# Substitutions in a minibinder against a type I restriction enzyme S subunit

The target is the S subunit of a bacterial type I restriction enzyme.

Target sequence: MSEIERLLAEHCPDGIEVKKLGEIGTFIRGRRFTKADMVKEGIPCIHYGEIYTEYGVSARTTVSYVREDLRSQLRYAQPRDVIIAGVGETVEDVGKAVAWIGEGEVAIHDDSFLFRSELNPTYVSYYFQTSTFNVEKEQHVARAKVKRLSSSGLSRVTIPVPPPEVQNEIVRILDSMTELLAELQIELQAELQARTRQYEHYRDQLLTSKRERMSGGRP

Starting binder: MDALLERIRDFRERLAAFEAEFLASIADASSSDSSAELSRRVDAMYAELASLRESFRREKRARR

Here is the predicted structure of the unmutated complex.
């Protein structure tokens, strides 16, 4: 019997309660910053567009930073907040999330929200990737030229709330599989690069030898 | 190595589908039969990962 099987039998004999996000947490909108405000070193930030291009389920560090003189006018997610894109070009992109599991605060864009709750933030982020969540959230997406999802709309969307031990085990399983695959892909990329360098070396040797023989016969 | 690259790509897609189905199954899991099936699916995914890793180690050794 696996740990997840044991935890479900022990903690969820009558099933799992489903609750609205607004019943279990708080949404806080970010504050505006632009590409012109971005710098190589500064305040860690997450732009709403980066949520669906640069990040996976969770993040400990950011790819972007904003200039330090904005510090007092920005809004910050804290460790264990879930950062959610409120704007996107497609309905699919709107509502994508990243669990912030870094040690410090991170500035978030005004076209995004943080969701703060007692739930495991990575569990929430994984749930936001399911078809069940995405079908329900689509009912609340404003379908103008730019797709928008308000915090009031998102507050009415539901999530299953298993006990914390079950949430943590789900995250452990999914993170473990994702991490093991990522490690393998990194090792594979390194091996492919090594094979490419080796092939190019032998090819150059063969072409040099062929050129030396052909140069003796060239007019 | 091309066969291994394709197996890894296929597994990445299956993992994404598994993640979505696993969470949906948790929301509906209320019986021991359902949780035992989830456990078997978890074990199968780990077994495939282990198989891919072993195949990669063999490919790496075969290069030399």

Every structure and binding outcome here is a computed prediction, not a measurement.

## M1->W, L15->Q and I26->L

What does an N-terminal tryptophan do alongside glutamine and leucine in helix 1?

The variant ranks far worse than the start. Binder W1 trades target R195 for E191 and L192, and L26 reaches more hydrophobic residues. Binder Q15 hydrogen-bonds to target T178 while binder E19 stops doing so. Placing polar Q15 against target M177 may be costly.

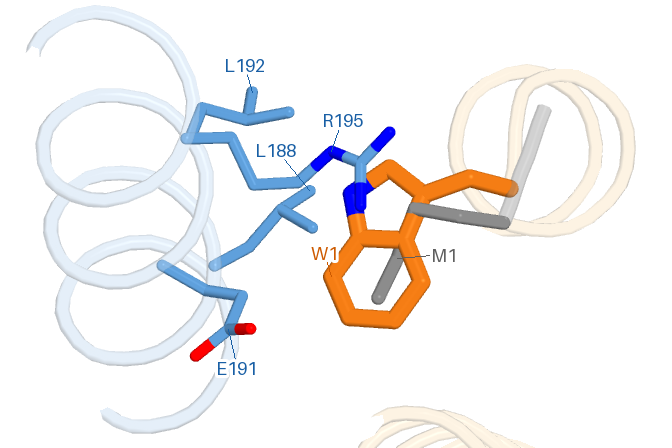
M1->W beside target L188, E191, L192 and R195, with the old side chain gray, the new one orange and target residues blue. Throughout, dashed lines are the polar contacts of just the one model drawn; the text counts only contacts that most of the models share.

## F18->V and I26->M

How do valine and methionine fare in helix 1?

They come out far behind the start in the prediction. Binder F18 rests against target L174 and M177, whereas V18 holds no lasting contact. Binder M26 still meets target I170, so the missing aromatic ring is the likelier cause.

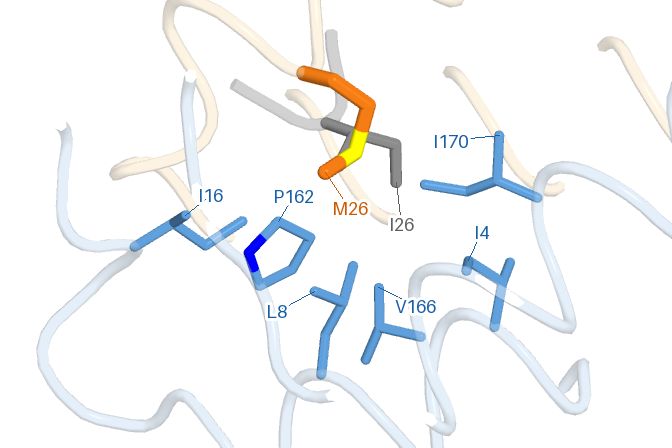
I26->M among target I4, L8, I16 and I170.

## R12->K and R53->P

What if two binder arginines become lysine and proline?

This trial ranks far worse than the start. The binder cannot be placed reliably, leaving no new contacts to compare. Originally R12 touches target L181 and R53 hydrogen-bonds to the backbone of target L180. Proline lacks a backbone amide hydrogen and may disrupt helix 2.

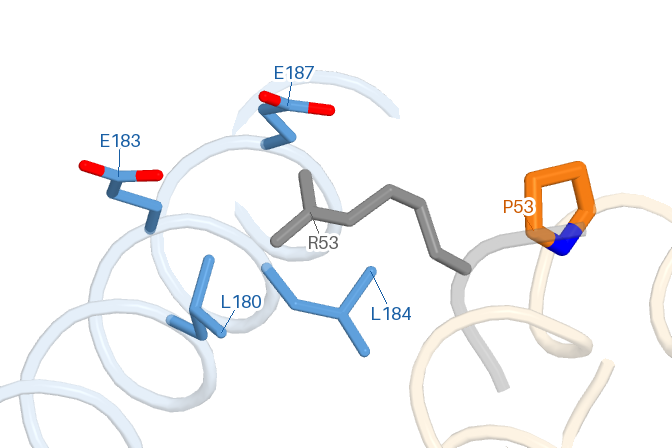
R53->P, overlaid on the earlier design's pose, near target L180, E183, L184 and E187.

## L15->E, S30->Q and R53->Y

What follows from substitutions in both helices and the connecting loop?

The prediction puts the variant far behind the start, and the contacts do not show why. Binder Y53 keeps the bond to target L180 and adds L184, while Q30 remains peripheral. One suspect is binder E15, which sets a charge against nonpolar target M177.

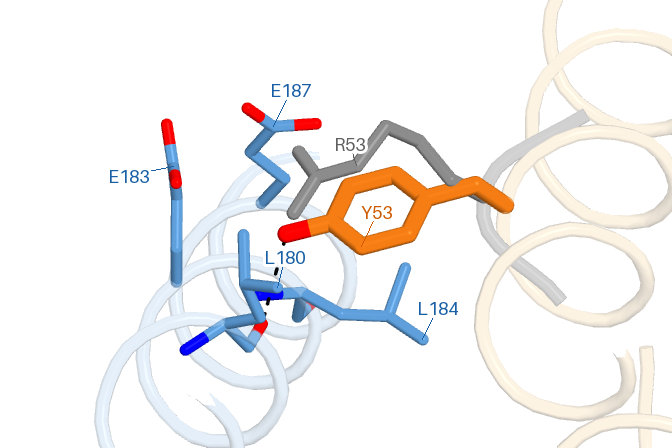
R53->Y with target L180, E183, L184 and E187.

## S35->R and R63->S

What happens when serine and arginine trade places in helix 2?

The design ranks better and becomes the current lead. Binder R63 forms a salt bridge with target E191 but sits near positively charged target R195. S63 hydrogen-bonds to both, plausibly relieving repulsion. Binder R35 lies against target L8 and A9 instead of E5 and L8, and binder A20 and E21 gain hydrogen bonds to target S131. Neither substitution is tested alone.

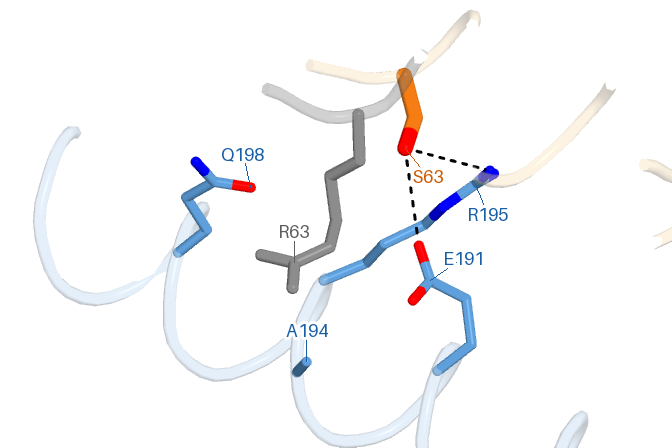
R63->S near target E191, A194, R195 and Q198.

## E21->G, F22->L and L38->F

How does the current lead respond to glycine plus a phenylalanine-leucine exchange?

The result ranks far worse. Binder G21 loses the bond to target S131, and L22 keeps target L174 but lets go of I170 and I173. Binder F38 newly reaches target I4. Thinner hydrophobic packing and glycine's tendency to loosen helices could both contribute.

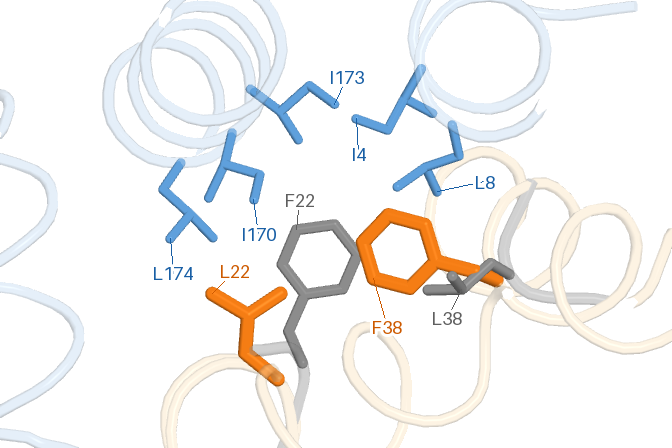
F22->L and L38->F amid target I4, L8, I170, I173 and L174.

## L23->I, A24->I and F56->Y

What do adjacent isoleucines in helix 1 and a tyrosine in helix 2 bring?

Together they come out ahead in the prediction and join the current lead. Binder A24 only grazes target T132, whereas I24 settles against Y127, T130 and T132. Binder I23 exchanges target T130 for Y126. Binder Y56 preserves the ring's packing and adds a hydrogen bond to the backbone of target E187. Fuller packing and the new hydroxyl may both help.

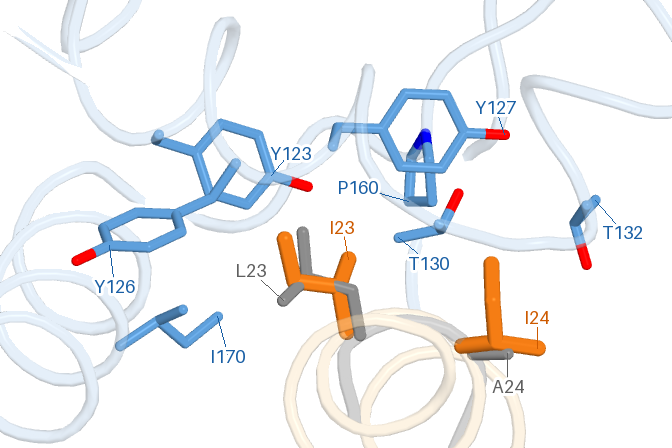
L23->I and A24->I beside target Y123, Y126, Y127, T130 and T132.

## A20->L and Y46->I

What comes of enlarging binder position 20 and shrinking position 46?

The pair falls far behind the current lead in the prediction. L20 adds contact with target T130. Y46 covers target S176, M177 and L180 and hydrogen-bonds to S176, but I46 retains only M177. Tyrosine's reach and hydroxyl are probably missed.

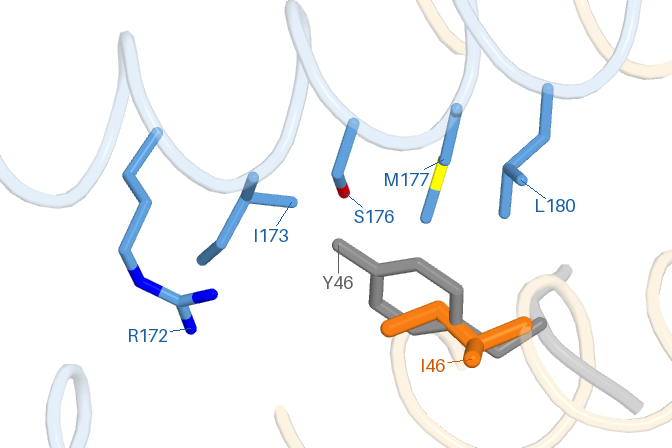
Y46->I facing target S176, M177 and L180.

## F18->M and A27->P

How do methionine and proline do in helix 1?

They rank far worse than the current lead. Like valine earlier, binder M18 loses hold of target L174 and M177. Binder P27 still touches target P160 but may distort the helix, and hydrogen bonds to target S131 and T178 vanish. Either substitution could be responsible.

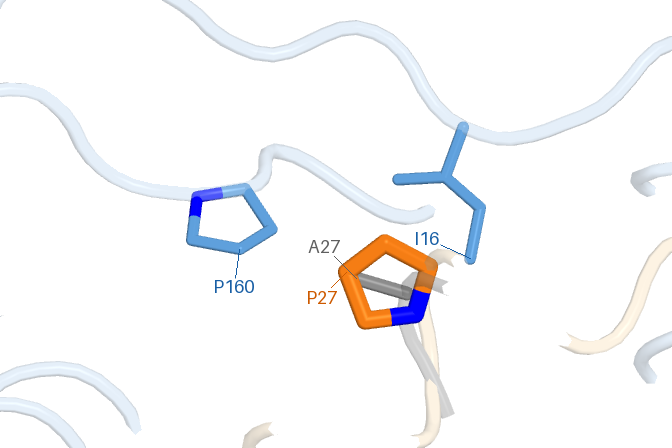
A27->P next to target I16 and P160.

## I26->V and S39->G

Does trimming a side chain in each helix matter?

The ranking is essentially unchanged, and the current lead stays. Binder V26 gives up target I4 but keeps L8 and I170. Binder G39 loses the hydrogen bond to target S2 and contact with E5. These contacts may be dispensable, or offset as binder V42 meets target I173.

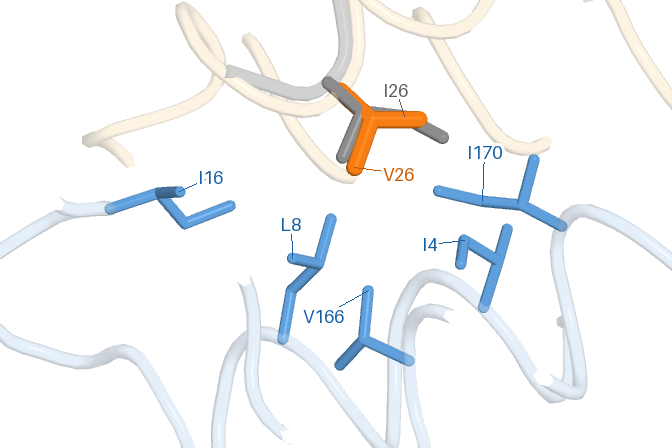
I26->V with target I4, L8 and I170.

## R12->E and S32->Q

What does reversing the charge at binder position 12 do, with glutamine at 32?

The variant ranks about level with the current lead and is not kept. E12 touches target L181 as arginine does and adds a hydrogen bond to Q185. Like serine, Q32 merely brushes target E5. A positive charge at 12 appears unnecessary.

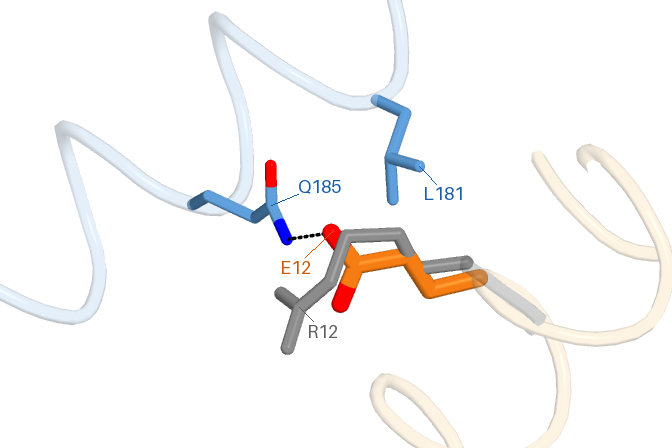
R12->E beside target L181 and Q185.

## I24->A, R35->S and Y56->F

What if these binder positions return to their starting residues?

The design ranks worse, so the current lead stands. A24 withdraws from target Y127 and T130 and only skims T132, S35 loses the packing against target L8 and A9, and F56 cannot bond to the backbone of target E187. This supports I24, R35 and Y56 as a group without singling one out.

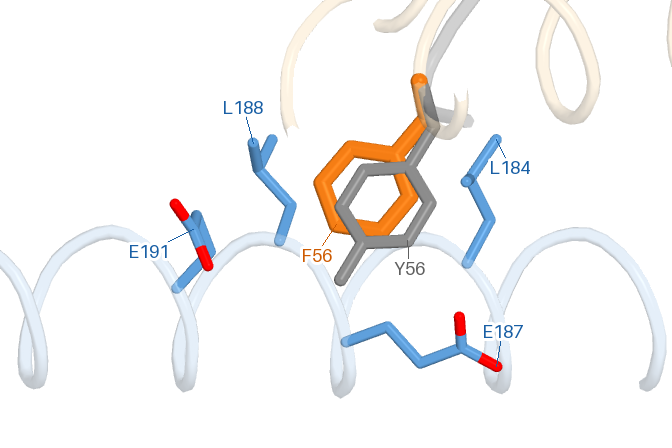
Y56->F among target L184, E187, L188 and E191.

## I26->V and R53->M

How does valine at binder position 26 fare with methionine at 53?

The prediction is a near tie with the current lead, and neither is adopted. V26 again loses target I4, which binder L38 now touches. M53 forfeits the salt bridge that R53 makes with target E187 in the current lead, suggesting that this pairing contributes little.

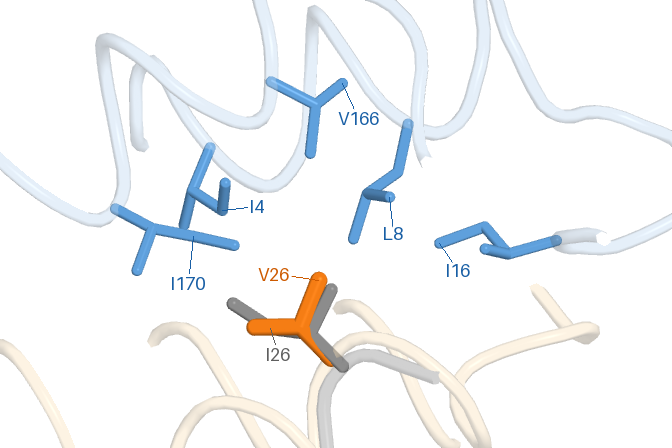
I26->V near target I4, L8, I16, V166 and I170.

## I8->V and S34->G

What do smaller residues at binder positions 8 and 34 change?

The ranking hardly moves, and the current lead remains. V8 meets target L188 in place of L184 and Q185, so this leucine-rich stretch seems to accept either branched side chain. Binder position 34 has no persistent contact before or after.

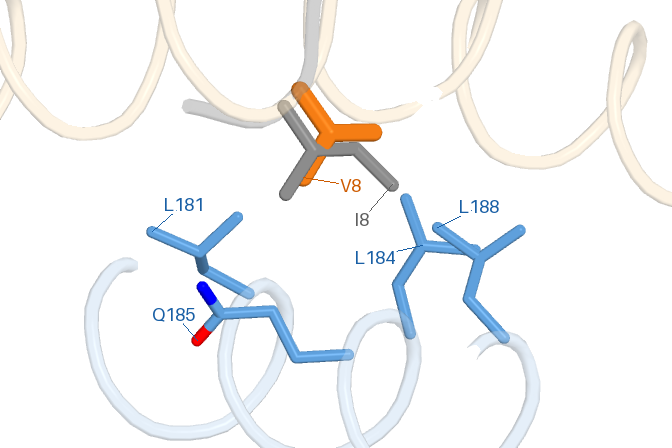
I8->V alongside target L181, L184, Q185 and L188.

## L5->K, E13->D and R53->M

Where do lysine and aspartate in helix 1 leave a binder with methionine at 53?

It ranks about even with the current lead and is not carried forward. Binder K5 keeps target L188, perhaps through its aliphatic stem, but loses L192. Binder position 13 stays out of steady contact, and M53 replaces the salt bridge to target E187 with packing against L184.

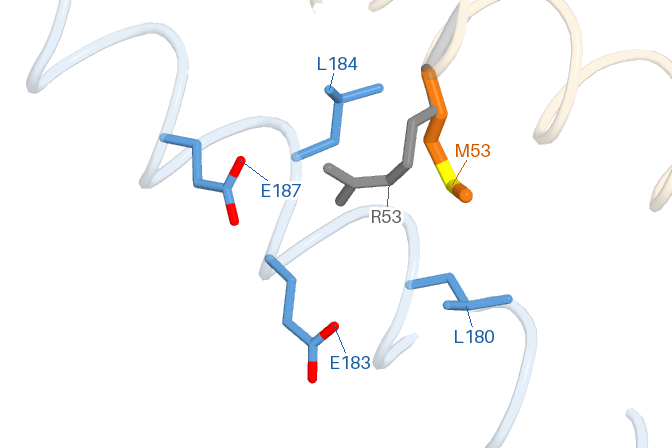
R53->M beside target L180, E183, L184 and E187.

## What does this target want from a binder?

The best design overall carries L23->I, A24->I, S35->R, F56->Y and R63->S. It ranks far better than the start, with a confidently predicted interface.

Final sequence: MDALLERIRDFRERLAAFEAEFIISIADASSSDSRAELSRRVDAMYAELASLRESYRREKRASR

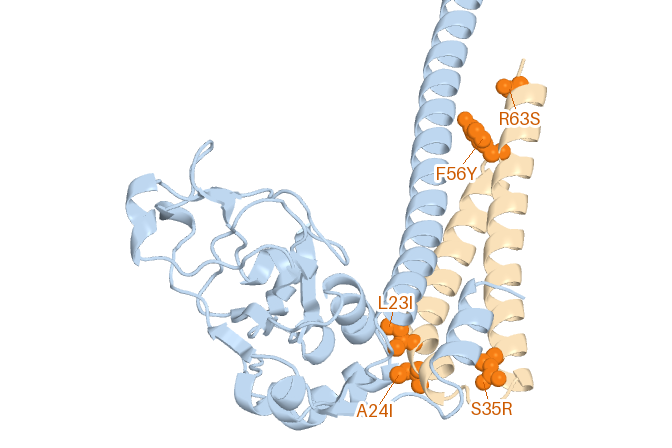
The final complex, with the target pale blue, the binder pale orange and side chains that differ from the start as orange spheres.

The predictions favor broad hydrophobic coverage of the target's helical surface from I170 to L192. Because substitutions come in groups, the needs of individual positions are inferences.

At the center, they favor aromatic binder F18, F22 and Y46 over target I170, I173, L174, M177 and L180, with nonpolar binder L15 on target M177 and the Y46 hydroxyl at target S176. Around this core, they favor branched binder I23 and I24 against the target patch around Y127, and long binder R35 against target L8 and A9. Further along, they favor binder Y56 bonding to the backbone of target E187, and small, neutral binder S63 beside target R195.

Binder positions 5, 8, 12, 13, 26, 32, 34, 39 and 53 each tolerate at least one substitution without a clear gain. The predictions disfavor designs that remove the central aromatic rings, make binder position 15 polar or charged, or put proline in a helix, even when new contacts appear elsewhere.